# A nanobody against a DUF503 domain-containing protein

The chemical problem at this site was its mixed character: a helix bearing both positive and negative charges lay beside a strand rich in branched hydrophobic residues. A binder had to cover greasy surface without leaving charges or backbone groups buried and unpaired. The target was a DUF503 domain-containing protein from unclassified Candidatus Omnitrophota, and the binder was a nanobody. All structures and binding effects here were model predictions, and experiments might show otherwise.

Target sequence: MFVGCLKADIFIPYSRSLKDKRRVIRRIKHKVRNNFNVSVAEKPSDKWQTCELSFVCVNYAKDFVDKTISSIEKFISLDRDVQLVGIKIDVI

Starting nanobody: QVQLVESGGGLVQVGGSLRLSCVVSGSVSNLGLMGWYRQAPGKRREMVADITLLGNKDYAGSVKGRFTISRDNAKKTSYLQMNNVKPEDTGVYYCRLFSFRTYWGQGTQVTVSS

Residues were numbered sequentially along each chain, not by an antibody scheme. Every swap was made in the binder, and each mutant was compared with the reference, meaning the best design up to that point.

## The binder's loops along the helix and strand

Swapping Val28 to Ile and Gly32 to Asn probably left the binder holding the target far less tightly. In the starting design, these CDR1 residues did little: Val28 had no steady contact, and Gly32 only grazed target Glu73. The mutant had no reliable pose, so contacts could not explain the loss.

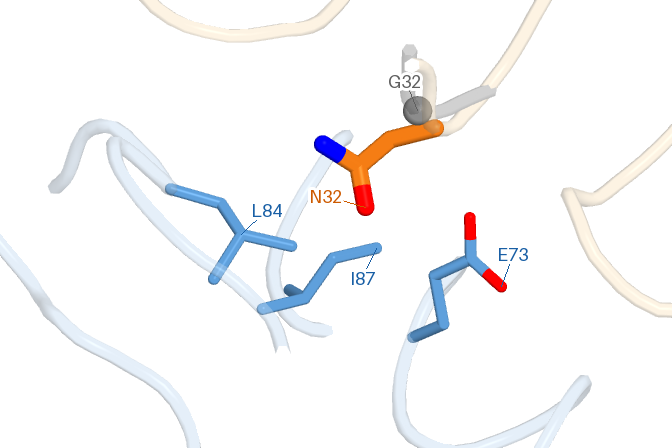
Gly32 to Asn, overlaid on the earlier pose near target Glu73, Leu84 and Ile87, with the old side chain gray, the new one orange and target residues blue. These views use one predicted model apiece and draw its polar contacts as dashes; the text follows the consensus of the predictions, so the two can differ.

With Gly32 to Arg and Leu33 to Phe, the predicted result was a loss of binding. Leu33 had rested on target Ser77 and Leu78 while its backbone hydrogen-bonded to Glu73. Two bulkier neighbours may have crowded this patch, though the mutant's placement was uncertain.

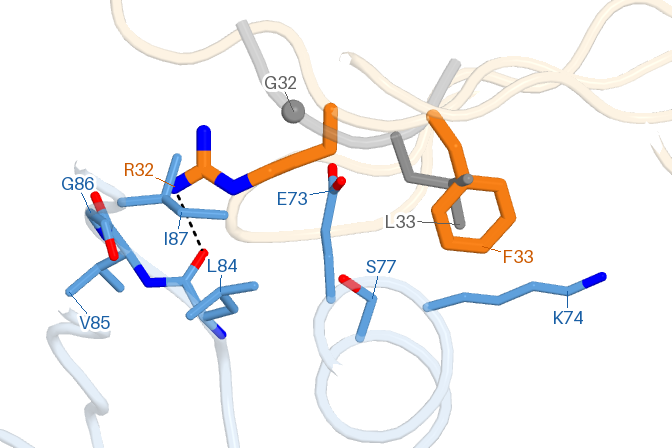
Gly32 to Arg and Leu33 to Phe, with target Glu73, Lys74, Ser77 and Leu84 through Ile87.

Put simply, Leu54 to Phe with Phe100 to Ile made the modelled binder stick much less tightly. Leu54 in CDR2 had lain against target Asp66, Ile69 and Ile89, and Phe100 in CDR3 against Val85. Both swaps kept hydrophobic character but changed shape, and no dependable pose showed which mattered.

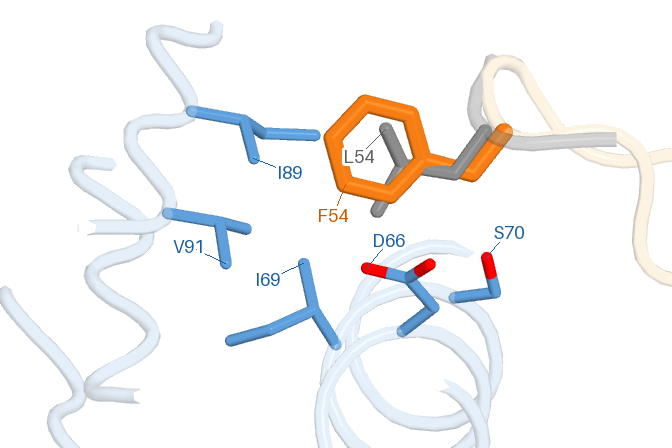
Leu54 to Phe, with target Asp66, Ile69, Ser70, Ile89 and Val91.

Introducing Ser99 to Gln and Phe100 to Leu raised predicted binding. Leu100 kept the packing on target Val85 and added a backbone-to-backbone hydrogen bond with Leu84, while Gln99 brushed more of the strand than serine had. Perhaps the smaller leucine let CDR3 approach more closely. In CDR1, a hydrogen bond from Asn30 to the target's Ile87 backbone replaced one from Ser29 to Val85. This mutant became the reference.

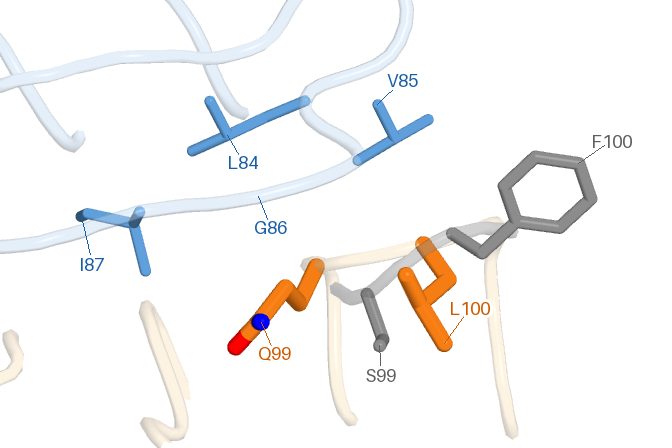
Ser99 to Gln and Phe100 to Leu, with target Leu84, Val85, Gly86 and Ile87.

For the mutant with Phe98 to Val and Gln99 to Asn, engagement with the target likely faded sharply. Phe98 had leaned on target Leu78, and Gln99 had skimmed the strand. Shortening both may have cost reach, but no clear pose emerged.

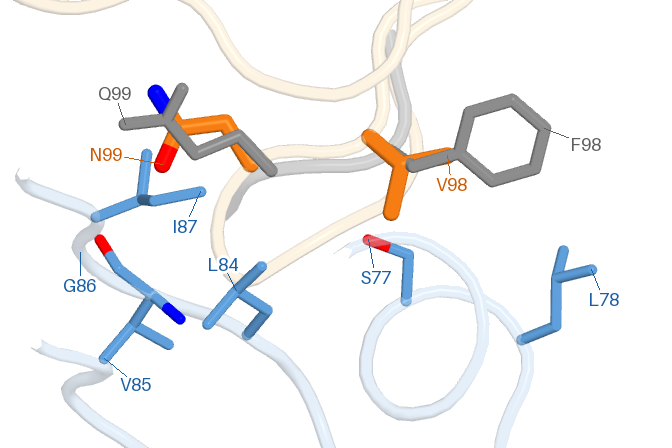
Phe98 to Val and Gln99 to Asn, overlaid on the earlier pose with target Ser77, Leu78 and Leu84 through Ile87.

## The CDR2 and CDR3 faces

Swapping Leu54 to Ser and Asn56 to Ser probably left the binder holding the target more tightly. Ser54 gave up leucine's packing and hydrogen-bonded to target Glu73 through both backbone and side chain, while Ser56 touched Ser70 more lightly than asparagine had. The pose shifted: binder Thr52 also bonded to Glu73, and Leu33 lost its bond there. Surrounding the carboxylate with neutral donors plausibly repaid the lost packing. Both serines entered the reference.

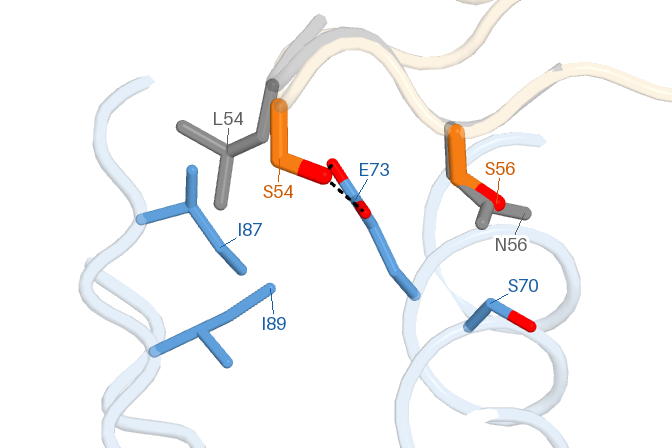
Leu54 to Ser and Asn56 to Ser, with the old binder overlaid on the new pose near target Ser70, Glu73, Ile87 and Ile89.

With Phe98 to Val and Leu100 to Ala, the modelled result was a large loss of binding. In the shifted pose, Phe98 had covered target Ser77, Leu78 and Arg80, and Leu100 had nestled among Pro13, Tyr14, Asp81, Val82 and Gln83. Valine reached only Leu78 and alanine only Gln83, suggesting that CDR3 needed bulk to fill this surface.

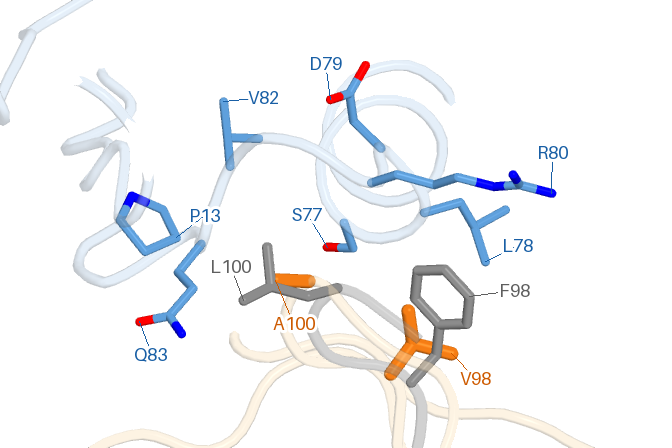
Phe98 to Val and Leu100 to Ala, with target Pro13, Ser77 through Arg80, Val82 and Gln83.

Leu53 to Met made the binder stick about as before in the prediction. The backbone hydrogen bond to target Glu73 survived, while side-chain packing moved from Gly86 to Leu84, Val85 and Ile87. Binder Leu100 lost touch with target Tyr14 and Asp81, perhaps offsetting any gain. The reference kept leucine.

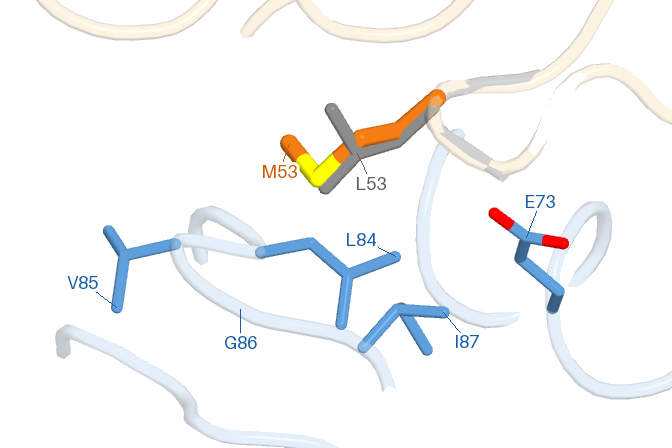
Leu53 to Met, with target Glu73 and Leu84 through Ile87.

Introducing Thr102 to Asp raised computed binding. Neither residue made steady target contact at this CDR3 position. Elsewhere, binder Ser54 gained packing on target Ile87 and Leu100 lost it on Tyr14. The contacts did not explain the improvement, but Asp102 joined the reference.

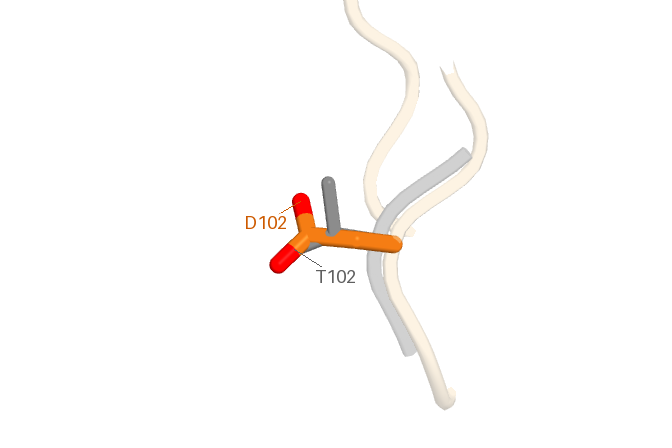
Thr102 to Asp, with no target residue close enough to be drawn.

## The helix lysines and surrounding contacts

With Asn30 to Asp and Ser56 to Lys, the mutant's engagement likely fell steeply. Asn30 had packed on target Val85, whereas aspartate made no steady contact, as might be expected of a charge beside a hydrophobic residue. Lys56 lay against target Ser70, and binder Asp58 lost its salt bridge to target Lys67. Either swap could have been responsible.

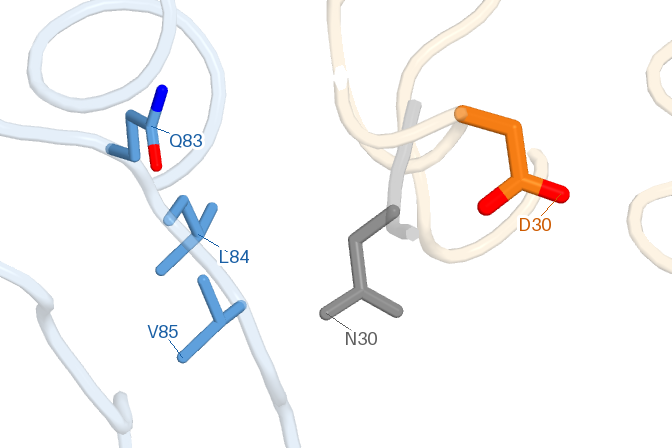
Asn30 to Asp, with target Gln83, Leu84 and Val85.

Swapping Leu33 to Met and Asp50 to Asn probably left binding much weaker. Leu33 had packed on target Lys74 and Leu78, and Asp50 had formed a salt bridge with Lys74. Removing that counter-charge was a plausible cause, although the mutant could not be placed reliably.

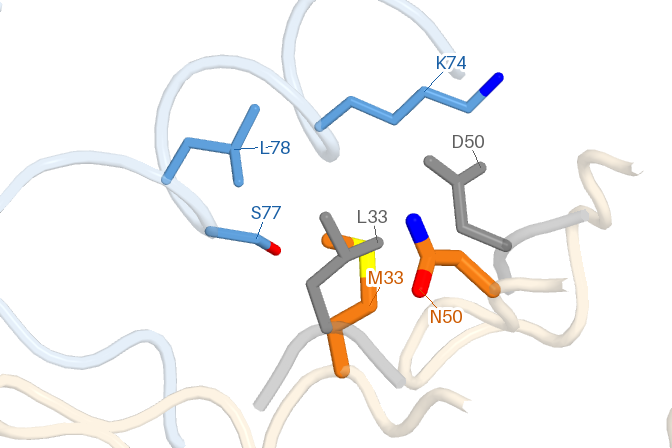
Leu33 to Met and Asp50 to Asn, with target Lys74, Ser77 and Leu78.

With Ser54 to Asn and Phe98 to His, the predicted result was a marked loss of binding. Asn54 kept the backbone bond to target Glu73 and extended its packing to Ile89, but lacked serine's side-chain bond. His98 hydrogen-bonded to the target's Leu78 backbone yet no longer covered Ser77 or Arg80. The new contacts apparently did not replace the old.

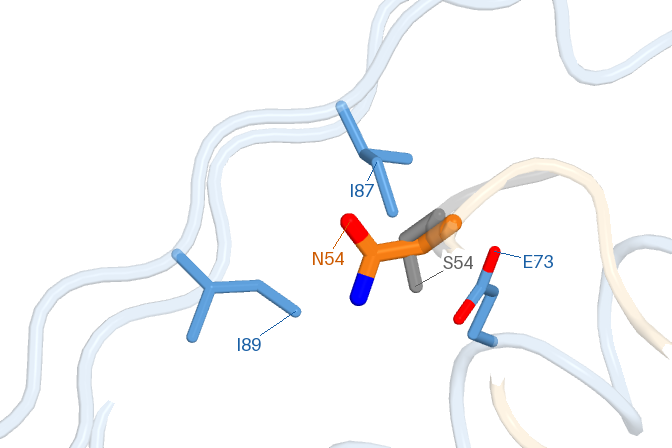
Ser54 to Asn, with target Glu73, Ile87 and Ile89.

Asp50 to Ser with Ser56 to Arg made the modelled binder stick far less tightly. The pair removed a partner of target Lys74 and put a positive charge where serine had brushed Ser70 and Glu73. Both could have been unfavorable beside the helix lysines, but there was no trustworthy pose to confirm it.

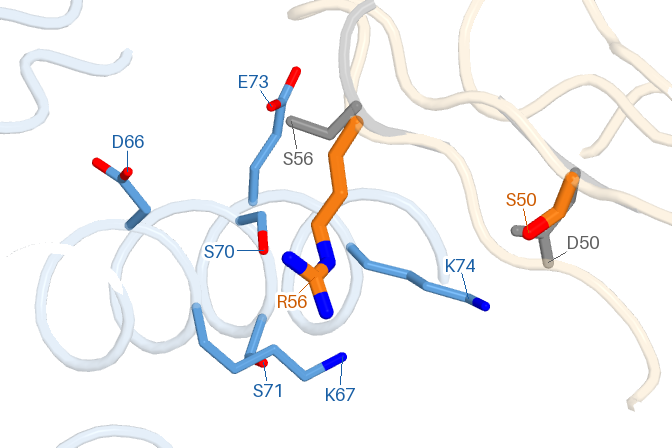
Asp50 to Ser and Ser56 to Arg, overlaid on the earlier pose with target Asp66, Lys67, Ser70, Ser71, Glu73 and Lys74.

Introducing Gln99 to Glu left predicted binding roughly intact. Glutamate kept the packing on target Gln83 and added a hydrogen bond to it, while contact with target Val85 passed from binder Asn30 to Leu31. The new bond may only have replaced one to water. Gln99 stayed in the reference.

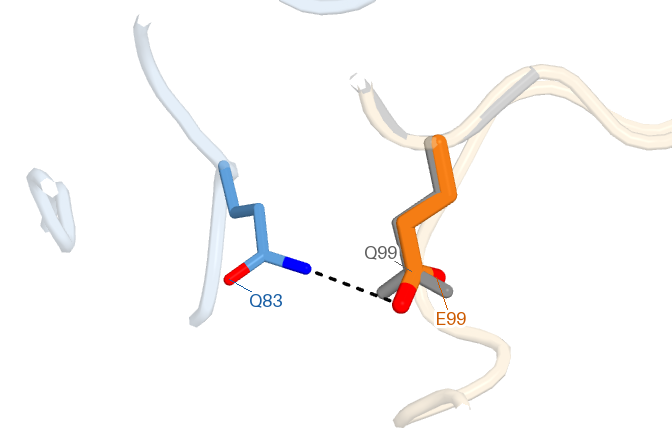
Gln99 to Glu, with target Gln83.

The engagement of the mutant carrying Leu33 to Asp and Gln99 to Thr likely dropped a long way. Leu33 had touched target Lys74 and Leu78, and Gln99 had rested on Gln83. Aspartate might have paired with the lysine but would have been a poor cover for the leucine; without a credible pose, this remained conjecture.

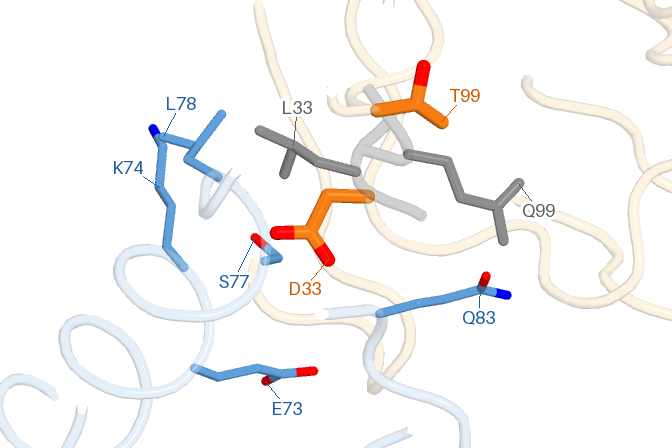
Leu33 to Asp and Gln99 to Thr, overlaid on the earlier pose with target Glu73, Lys74, Ser77, Leu78 and Gln83.

## The strand backbone and the helix face

Swapping Asn30 to Ile and Gly32 to Asn probably tightened binding. Ile30 kept the contact with target Val85, now with a hydrophobic side chain. Where glycine had made no steady contact, Asn32 packed on target Leu84 and hydrogen-bonded to its backbone. Asn32 had fared badly alongside Ile28 in the starting design, so its value seemed to depend on its neighbours or the pose. This mutant became the reference.

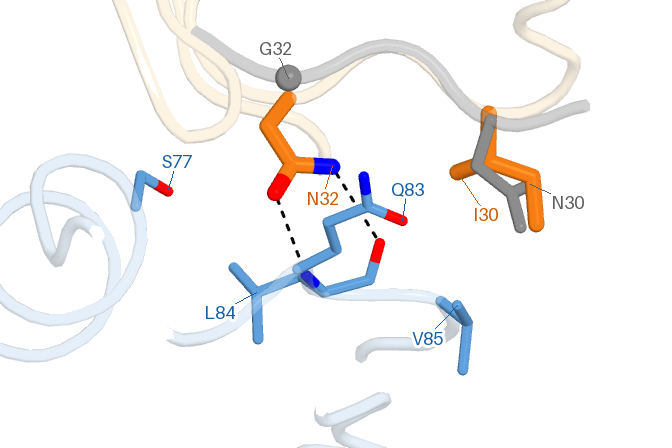
Asn30 to Ile and Gly32 to Asn, with target Ser77, Gln83, Leu84 and Val85.

With Ser56 to Lys and Phe98 to Leu, the computed result was a severe loss of binding. Lys56 packed on target Ser70 as serine had, but the bridge from binder Asp58 to target Lys67 disappeared again. Leu98 missed target Ser77, and binder Leu33 came off Leu78. Target Arg80 gained a salt bridge with binder Asp102 but also sat near the like charge of binder Arg96.

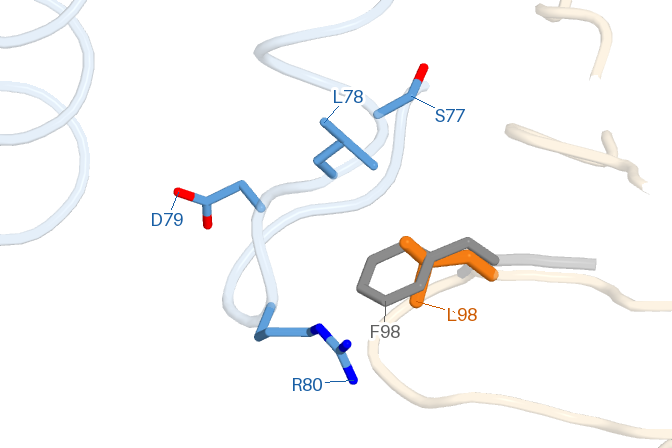
Phe98 to Leu, with target Ser77, Leu78, Asp79 and Arg80.

Put simply, Ser56 to Arg with Gln99 to His made the binder stick much less tightly in the prediction. Both kept their packing and added hydrogen bonds, Arg56 to the target's Asp66 backbone and His99 to Gln83. However, binder Asp58 again lost target Lys67, and Leu100 left Asp81. A cation at binder position 56 may have repelled that lysine or competed for the aspartate.

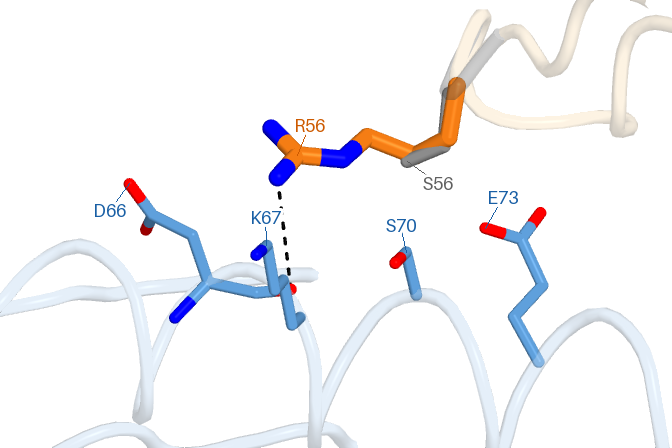
Ser56 to Arg, with target Asp66, Lys67, Ser70 and Glu73.

Introducing Ser54 to Asp greatly lowered predicted binding. Serine had hydrogen-bonded to target Glu73 and packed on Ile87. No reliable pose emerged, but replacing a donor with a carboxylate beside the glutamate would be expected to turn attraction into repulsion.

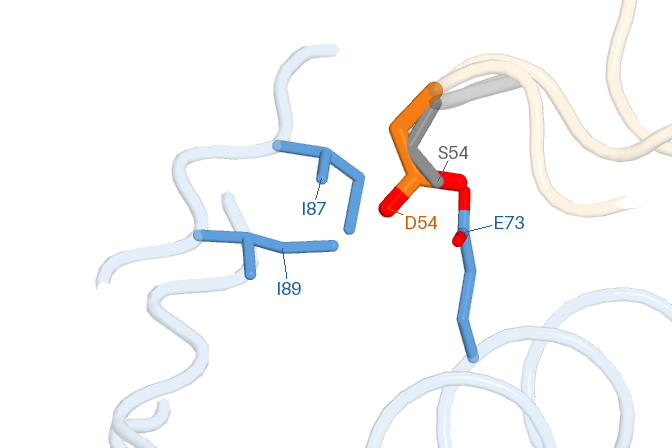
Ser54 to Asp, overlaid on the earlier pose with target Glu73, Ile87 and Ile89.

## The whole interface

The best design carried Ile30, Asn32, Ser54, Ser56, Gln99, Leu100 and Asp102. It had a confidently modelled interface and was predicted to bind far better than the starting nanobody.

Final nanobody: QVQLVESGGGLVQVGGSLRLSCVVSGSVSILNLMGWYRQAPGKRREMVADITLSGSKDYAGSVKGRFTISRDNAKKTSYLQMNNVKPEDTGVYYCRLFQLRDYWGQGTQVTVSS

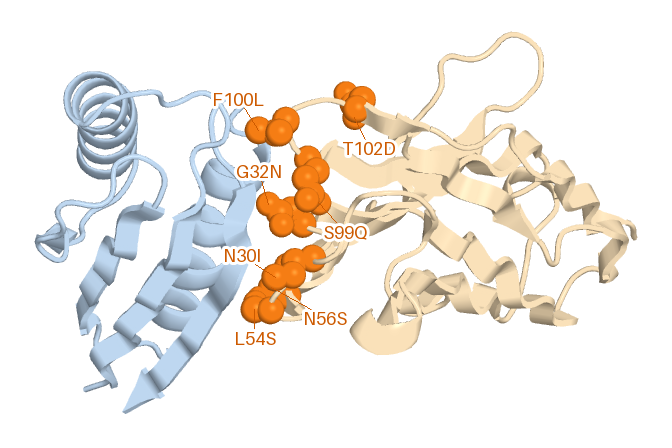
The final complex, with the target pale blue, the binder pale orange and side chains that differ from the start as orange spheres.

Along the target helix, the predictions favored neutral donors around Glu73, supplied by binder Thr52, Ser54 and the Leu53 backbone. They also favored acids, binder Asp50 and Asp58, facing the target's lysines, with a small neutral residue at binder position 56.

Elsewhere they favored close packing: binder Leu33 and the aromatic Phe98 over target Leu78, Leu100 among the residues around target Val82, and Ile30 on target Val85, with Asn32 bonding to the Leu84 backbone. Binder position 53 tolerated methionine and position 99 glutamate, while Asp102 helped for no evident reason.

The clearest thing to avoid was an acid at binder position 54. Mutants with a cation at 56, no acid at 50, or a replacement for Leu33 or Phe98 were also consistently disfavored, though those swaps always came paired with another.